Interviewer: The target is a protein from Pleosporales fungi with a ubiquitin-like protease domain. The site lies mostly along its strands, with neighbouring loops and some helix, and the binder is a nanobody.

Target sequence: MSTVTELLEDWSIYVIMSLRGANPGFHWGLFVPTNKPQGYVWHATNVGGGWTMEEKITSGIPNSMSLCLAFKVGTVNSSNWDTLRSTLHQVPAEGQPSPNTGEDFSCRTWVEDSLLALHNASIIQLSKAIQTIEEDVLRVAESNRRPVESGTGAAMIWNQTGFTTTST

Starting nanobody, numbered sequentially rather than by an antibody scheme: QVQLQESGGGLVQAGGSLRLSCAASGITFNIFSMAWYRQTPGKQRERIAIIYNTGSTYYVDSVKGRFTISRDDAKNTMYLQMNSLIPEDTAVYYCNLREGPWDSGRDFWGRGTQVTVSS

The two are predicted to dock like this:
Amino acid sequence: MSTVTELLEDWSIYVIMSLRGANPGFHWGLFVPTNKPQGYVWHATNVGGGWTMEEKITSGIPNSMSLCLAFKVGTVNSSNWDTLRSTLHQVPAEGQPSPNTGEDFSCRTWVEDSLLALHNASIIQLSKAIQTIEEDVLRVAESNRRPVESGTGAAMIWNQTGFTTTST
Amino acid sequence: QVQLQESGGGLVQAGGSLRLSCAASGITFNIFSMAWYRQTPGKQRERIAIIYNTGSTYYVDSVKGRFTISRDDAKNTMYLQMNSLIPEDTAVYYCNLREGPWDSGRDFWGRGTQVTVSS
């Protein structure tokens, strides 16, 4: 059986979906392994008195007991790495409604706005509407909630640039 | 036991400078995002600067260009250089270390240091 680390691909861009303790829903983020298990994480958080974006180098993602899904949306290389990072830092993360959907701000809307920004910067190519991607990743992550919560299953790693395909 | 201790606060005249330090014991800094907060009486604590373990920084507009956050992971110490101080900078300043939700999720606070800027 391959481990989460073995299934992850360095320099692939992942949407990551993690449990929120006992709470419903998921915490959303973006992850790029750079020397797995190490990689960069980006997410919006409001811990500590207001929404902001966090950028972090960590080795904790592949071994996280809360990770339910890593969903590949593209790749990055040395020619566009700095552009990827600057693009993500420019996505509003201060709590205002999404400029793309009008929804109230959340970790999810930040990731969705970020995916659109990366698409517009030609770093990734989204093949479906963002709402369809949202529905697909939520369905897959929710199917893996119980196994991950109980410690009997590991994160699903979805390395295809499509939809609805599970792998482990 | 993890302890954070701020130092370097005090009374300073407007236009002056202070350098705050936050030293940690019982933990190493290198995996944490780190931040400075400040709080005036009757207001919520405000995050004014962040330094990520990537080296990237963030500042709120009211301090951008005047304050500089830095870290020295070998010394387990974070700093806030505060220049061109104005009376509105008067507050208790707190250091904060935070792990993300994919790590243990630990969140640590110092006890705070008073900065008073007189006109």

Designer: Every structure and effect here comes from computer prediction, not measurement.

Interviewer: Would Gly105Ser make the binder better?

Designer: Probably not; it looks worse. This CDR3 glycine has no steady target contact, and the variant cannot be placed reliably, so contacts don't explain the loss.

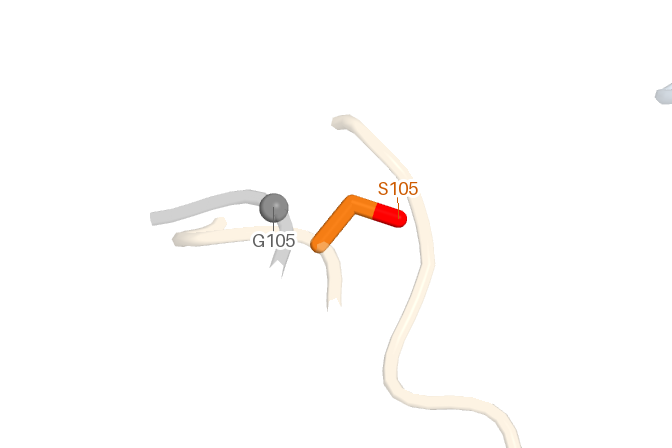
Gly105Ser, with the old side chain gray and the new orange; target residues, blue in close-ups, are too distant to appear. Each close-up shows one of several predicted models, with close polar atoms joined by dashes; only those that persist from model to model count as bonds in the text.

Interviewer: Any binding penalty from Ser33Met + Ser56Asn + Asp107Ser?

Designer: Yes, a large predicted penalty. Ser33 in CDR1 hydrogen-bonds to target Glu54, and Ser56 in CDR2 to target Glu55 and Arg85, while Asp107 only grazes the surface. Larger residues may not fit where the serines sit, though the new arrangement is uncertain.

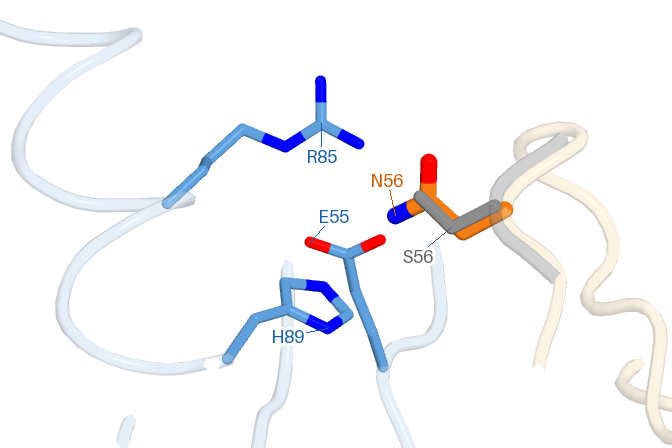
Ser56Asn, overlaid on the earlier pose, with target Glu55, Arg85 and His89.

Interviewer: Is the effect of Ser33Ala + Ser56Ile + Arg98Lys + Glu99Arg on affinity positive, negative, or null?

Designer: Strongly negative, as modelled, with no dependable pose. Both serines lose their hydrogen-bonding hydroxyls. In CDR3, lysine may not reproduce Arg98's hold on target Val47, and Arg99 could repel target Lys56.

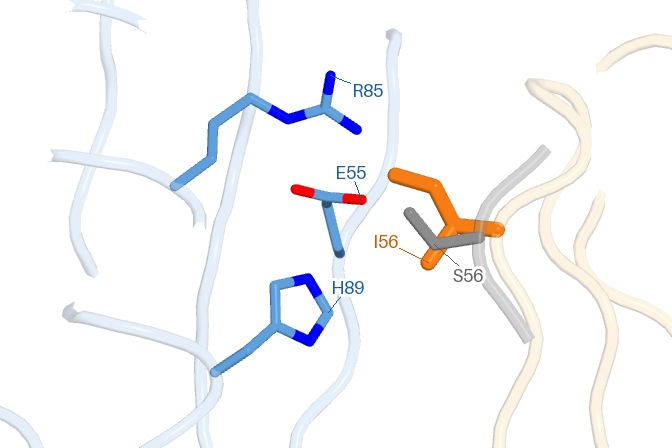
Ser56Ile, overlaid on the earlier pose, with target Glu55, Arg85 and His89.

Interviewer: With Thr54Tyr + Pro101Leu + Trp102His, is binding tightened or loosened?

Designer: Greatly loosened, by the look of the prediction, which leaves the placement unresolved. Thr54 nestles against target Tyr40 and Glu55 through Ile57, and Pro101 against target His43. Trp102 fills a pocket including target Ile16, Val41 and Ile61, which the smaller, more polar histidine probably suits poorly.

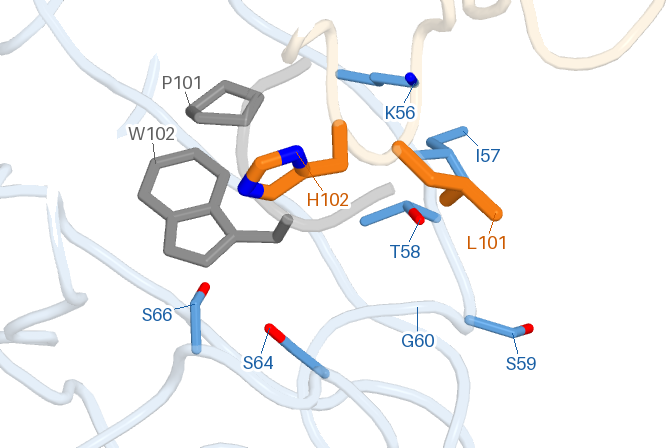
Trp102His + Pro101Leu, overlaid on the earlier pose, with target Lys56, Ile57 and Ser64.

Interviewer: What's the likely effect of Ile31Pro + Tyr52Thr + Asn53Asp + Ser56Gln?

Designer: A predicted loss in binding. Ile31's backbone bonds to target Lys56, while Tyr52 and Asn53 bond to the target backbone at Met53 and Ile57. The new contacts are unclear, but a rigid proline and the missing aromatic ring could disturb this fit along the strand.

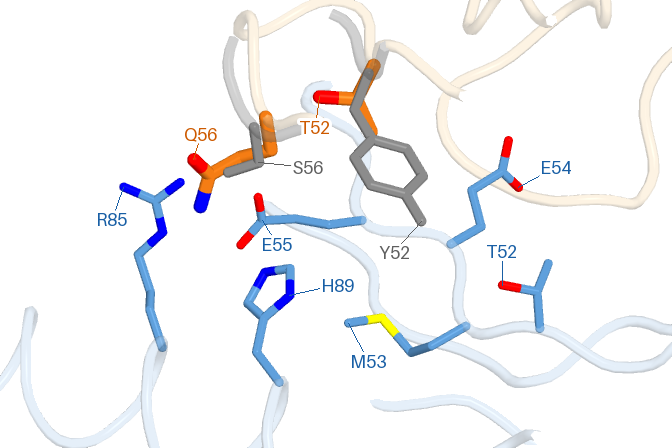
Tyr52Thr + Ser56Gln, overlaid on the earlier pose, with target Met53, Glu55 and Arg85.

Interviewer: Is Tyr52Phe + Asn53Leu + Thr54Leu an upgrade over the working design, still the starting one?

Designer: No, it's a steep computed downgrade, without a settled pose. These CDR2 side chains can no longer hydrogen-bond to target Met53, Ile57 and Glu55, respectively, which suggests that greasy packing is not enough on this strand.

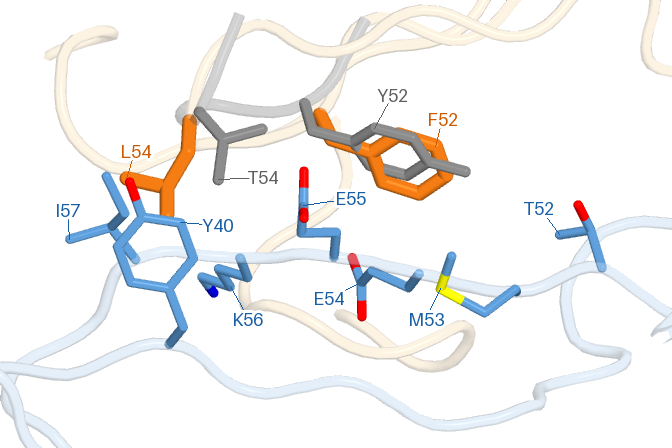
Thr54Leu + Tyr52Phe, overlaid on the earlier pose, with target Tyr40, Met53 and Glu55.

Interviewer: Would Pro101Gly make the binder better?

Designer: Probably, yes, and it joins the working design. Glycine gives up proline's packing against target His43, but Arg98 gains a salt bridge to target Glu54, Trp102 reaches target Trp28, and Asp103 bonds to target Ser66. Some contacts go, including framework Tyr37's bond to target Gly48. A more flexible CDR3 may seat its side chains better.

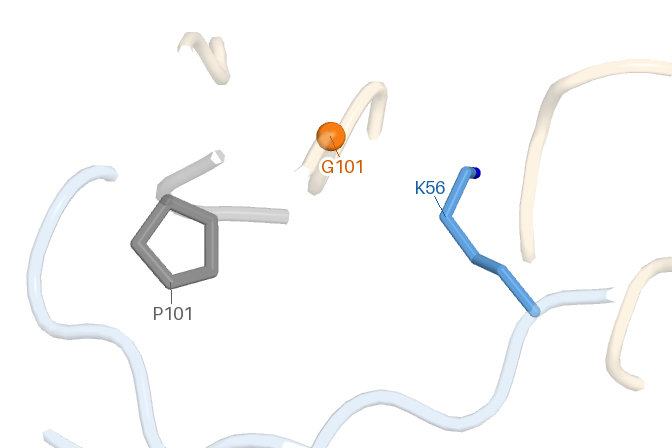
Pro101Gly, with the old binder overlaid on the new pose, beside target Lys56.

Interviewer: Any binding penalty from Gly100Ser + Asp103Glu + Asp107Asn?

Designer: Yes, a penalty is predicted. Position 100 switches its backbone bond from target His43 to Lys56 and leans on target Glu54. Glu103 keeps the bond to target Ser66, and Asn107 gains one to target Gly48. These contacts don't readily explain the decline.

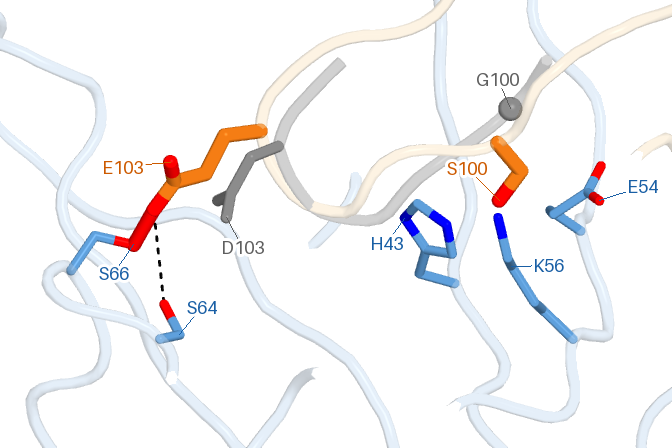
Asp103Glu + Gly100Ser with target His43, Glu54, Lys56 and Ser66.

Interviewer: Is Ser33Pro + Gly100Ser + Asp107Asn positive, negative, or null for affinity?

Designer: Sharply negative in the prediction, with no trustworthy placement. Proline cannot supply Ser33's hydroxyl to target Glu54. That makes it a suspect, since the previous design still docked with the other two edits.

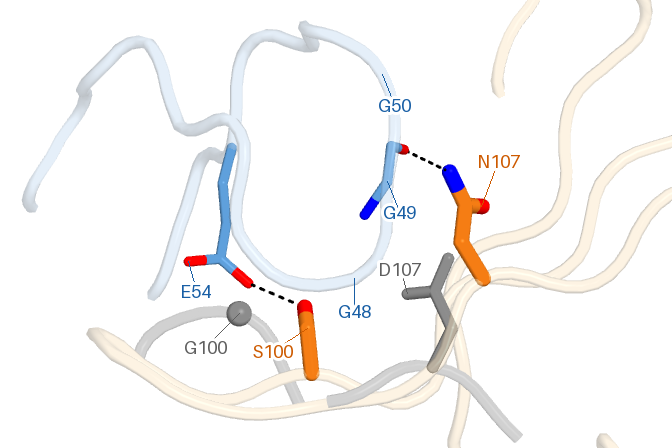
Gly100Ser + Asp107Asn with target Gly48, Gly49, Gly50 and Glu54.

Interviewer: Does Phe32Tyr + Tyr52Trp + Asp103Gly + Gly105Phe tighten or loosen binding?

Designer: It is expected to loosen it greatly, and the pose is uncertain. Tryptophan may crowd the spot where Tyr52 lies against target Glu54, Glu55 and His89, while Gly103 has no side chain to reach target Ser66. Phe32 and Gly105 have no steady contacts to lose.

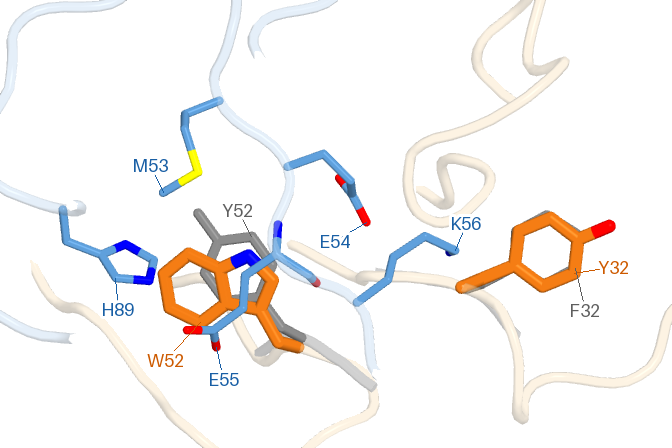
Tyr52Trp + Phe32Tyr, overlaid on the earlier pose, with target Glu54, Glu55 and His89.

Interviewer: What's the likely effect of Phe29Ser + Ser33Thr + Asp107Asn?

Designer: A large predicted loss, with no clear binding geometry. Threonine keeps a hydroxyl, but its extra methyl might spoil the approach to target Glu54. Phe29 makes no lasting target contact, though it could support CDR1's shape.

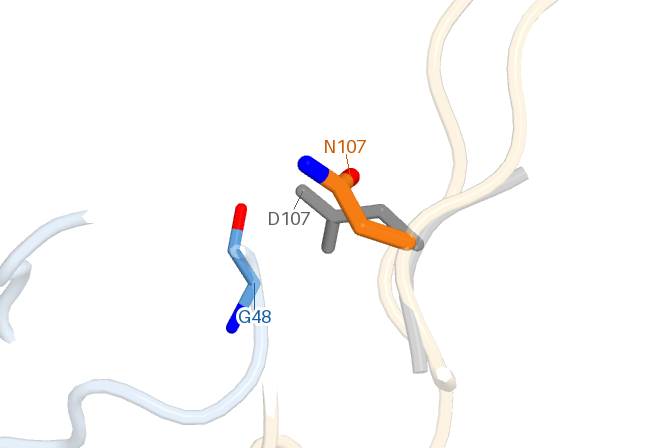
Asp107Asn, overlaid on the earlier pose, with target Gly48.

Interviewer: Is Glu99Asp + Gly100Ser + Asp103Glu an upgrade over the working design?

Designer: Yes, a predicted upgrade, and all three carry forward. Where Glu99 only brushes target Lys56, the shorter Asp99 forms a salt bridge. Ser100 keeps the backbone bond to target His43 and rests against target Glu54, although Arg98's bridge there is lost. Position 103 moves its bond from target Ser66 to Ser64. The same serine and glutamate fare worse with Asp107Asn in place of Glu99Asp, so their company seems to matter.

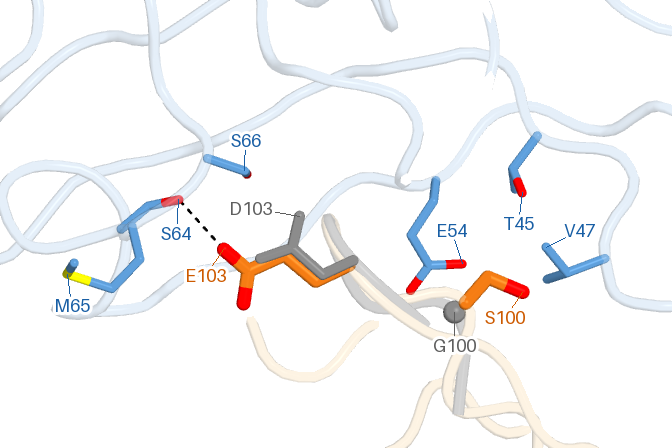
Gly100Ser + Asp103Glu with target Thr45, Glu54, Ser64 and Ser66.

Interviewer: Would Ser33His + Asn53Trp + Ser56Lys make the binder better?

Designer: Probably not; it looks far worse and finds no convincing pose. Bulky residues replace compact ones that bond to target Glu54, Glu55, Ile57 and Arg85. Crowding is plausible, as is repulsion between the new lysine and that arginine.

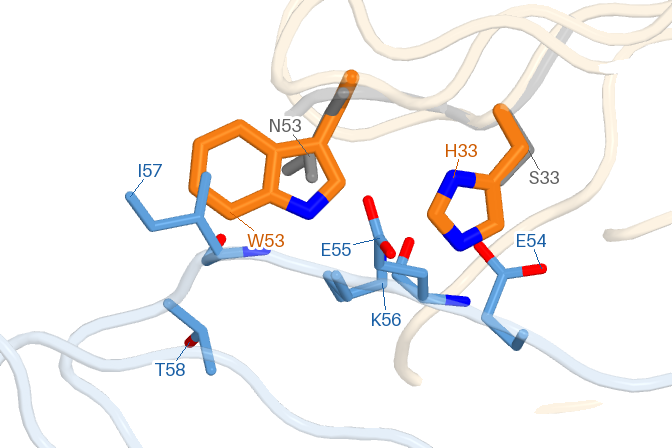
Asn53Trp + Ser33His, overlaid on the earlier pose, with target Glu54, Lys56 and Ile57.

Interviewer: Any binding penalty from Asn53Asp + Thr54Ser + Trp102Phe?

Designer: Yes, a heavy computed one, and the new contacts can't be trusted. Asp53 adds charge near target Glu55, and Ser54 lacks threonine's methyl for packing. Phenylalanine cannot make Trp102's hydrogen bond to target Ser18 and probably underfills the pocket. Any of these could contribute.

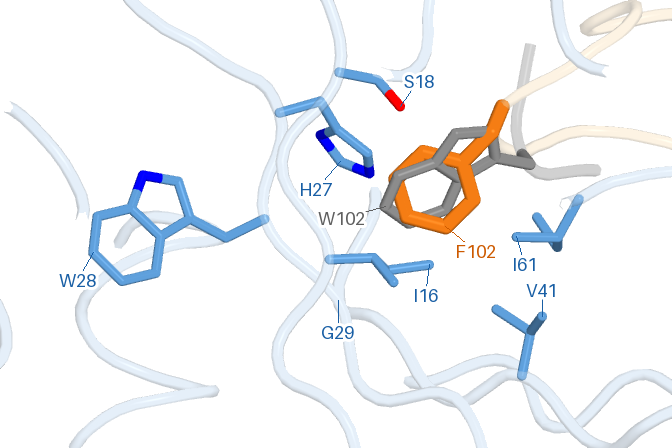
Trp102Phe with target Ile16, Ser18, His27, Trp28, Val41 and Ile61.

Interviewer: Is the effect of Ser33Thr + Thr54Gly + Tyr58Ala positive, negative, or null?

Designer: Very negative, as predicted, with the docking in doubt. Glycine removes Thr54's packing and its bond to target Glu55, and alanine removes the ring lying against target His89. Thr33 may again fit awkwardly.

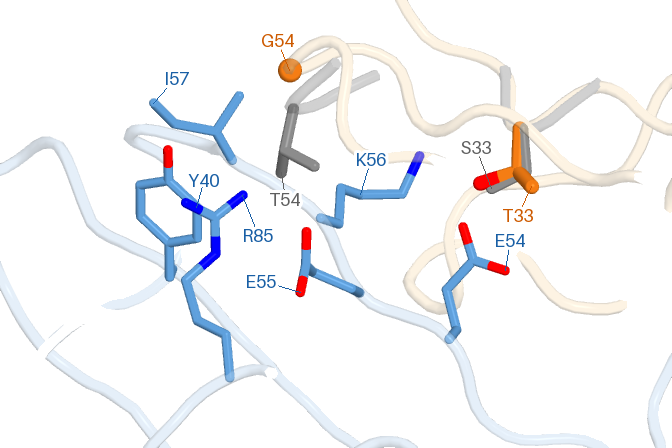
Thr54Gly + Ser33Thr, overlaid on the earlier pose, with target Tyr40, Glu54 and Glu55.

Interviewer: With Ile31Glu + Tyr58Asn + Gly105Ser + Asp107Asn, is binding tightened or loosened?

Designer: Tightened, going by the prediction, so all four enter the working design. Glu31 meets target Lys56 with a salt bridge instead of a backbone bond, Asn58 trades packing for a hydrogen bond to target His89, and Arg98 regains its bridge to target Glu54. Ser105, unfavorable alone earlier, merely skims the target, as does Asn107. The polar pairings may explain the gain, but no edit is isolated.

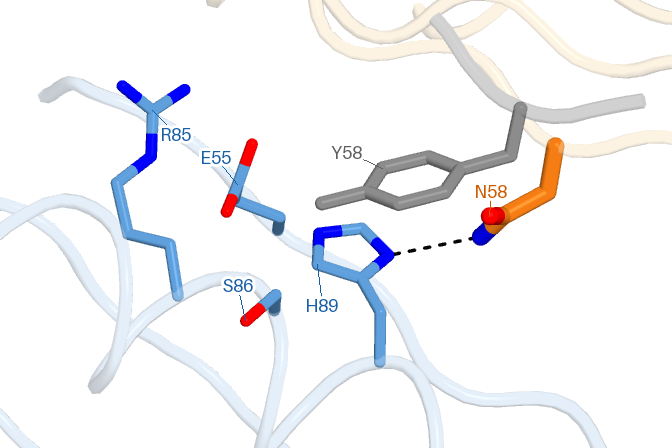
Tyr58Asn with target Glu55, Arg85, Ser86 and His89.

Interviewer: What's the likely effect of Glu31Asp + Thr54Leu + Ser56Tyr + Gly101Ser?

Designer: A large loss in modelled binding. Asp31 keeps only a backbone bond to target Lys56, and neither Leu54 nor Tyr56 hydrogen-bonds to target Glu55. Ser101 hardly makes contact. Tyr56 instead lies along the target helix, bonding to its Ser86 backbone, which apparently cannot make up for the lost strand contacts.

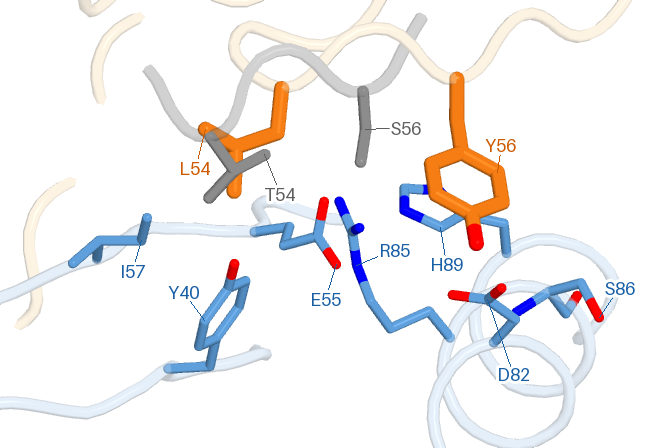
Thr54Leu + Ser56Tyr with target Tyr40, Glu55, Arg85, Ser86 and His89.

Interviewer: Is Asn53Val + Gly101Ser + Glu103Thr an upgrade for binding?

Designer: No, it's a major predicted downgrade. Valine loses Asn53's bond to the backbone of target Ile57, and Thr103, perhaps too short, loses target Ser64 and Ser66. Ser101 adds no contact, and Glu31's salt bridge also disappears, suggesting a wider shift.

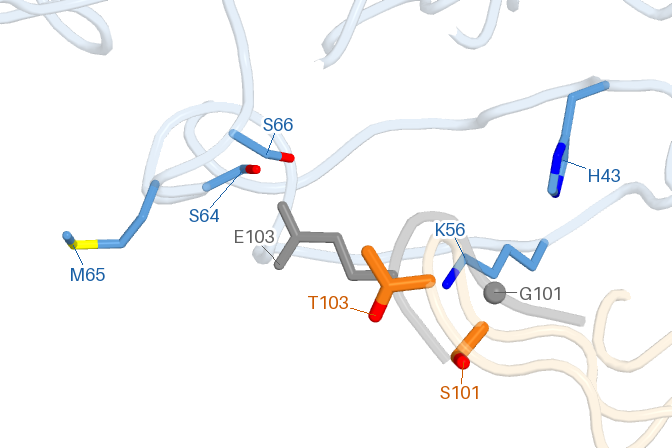
Glu103Thr + Gly101Ser with target His43, Lys56, Ser64 and Ser66.

Interviewer: Which design is best overall?

Designer: The one carrying Ile31Glu + Tyr58Asn + Glu99Asp + Gly100Ser + Pro101Gly + Asp103Glu + Gly105Ser + Asp107Asn. It is predicted to bind far better than the start, with a confidently modelled interface.

Final sequence: QVQLQESGGGLVQAGGSLRLSCAASGITFNEFSMAWYRQTPGKQRERIAIIYNTGSTNYVDSVKGRFTISRDDAKNTMYLQMNSLIPEDTAVYYCNLRDSGWESSRNFWGRGTQVTVSS

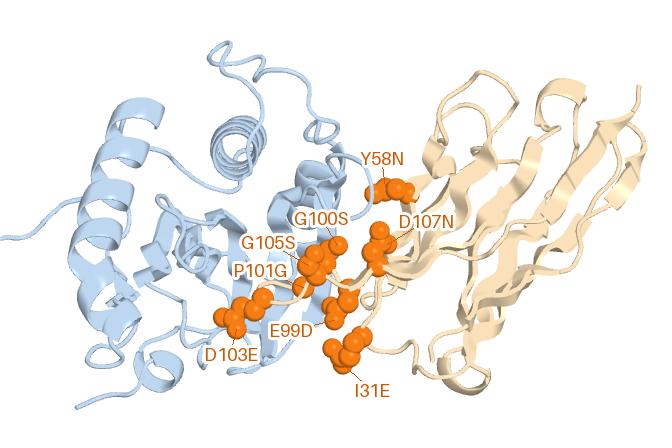
The final complex, target pale blue and binder pale orange, with side chains that differ from the start as orange spheres.

Interviewer: What does this target want from a binder?

Designer: The predictions favor compact hydrogen-bonding residues along the target strand from Met53 to Ile57: the binder's Ser33, Asn53, Thr54 and Ser56, beside Tyr52's ring. They favor complementary charges, with Glu31 and Asp99 at target Lys56 and Arg98 at target Glu54. In CDR3, they favor Trp102 in the largely hydrophobic pocket, flexible Gly101 next to it, and an acidic residue at 103 reaching the target's loop serines.

They argue against adding bulk at binder positions 33 and 56, making CDR2's polar side chains greasy, or shrinking Trp102. Most of that evidence comes from combined edits, so the overall pattern is firmer than the case for any one position.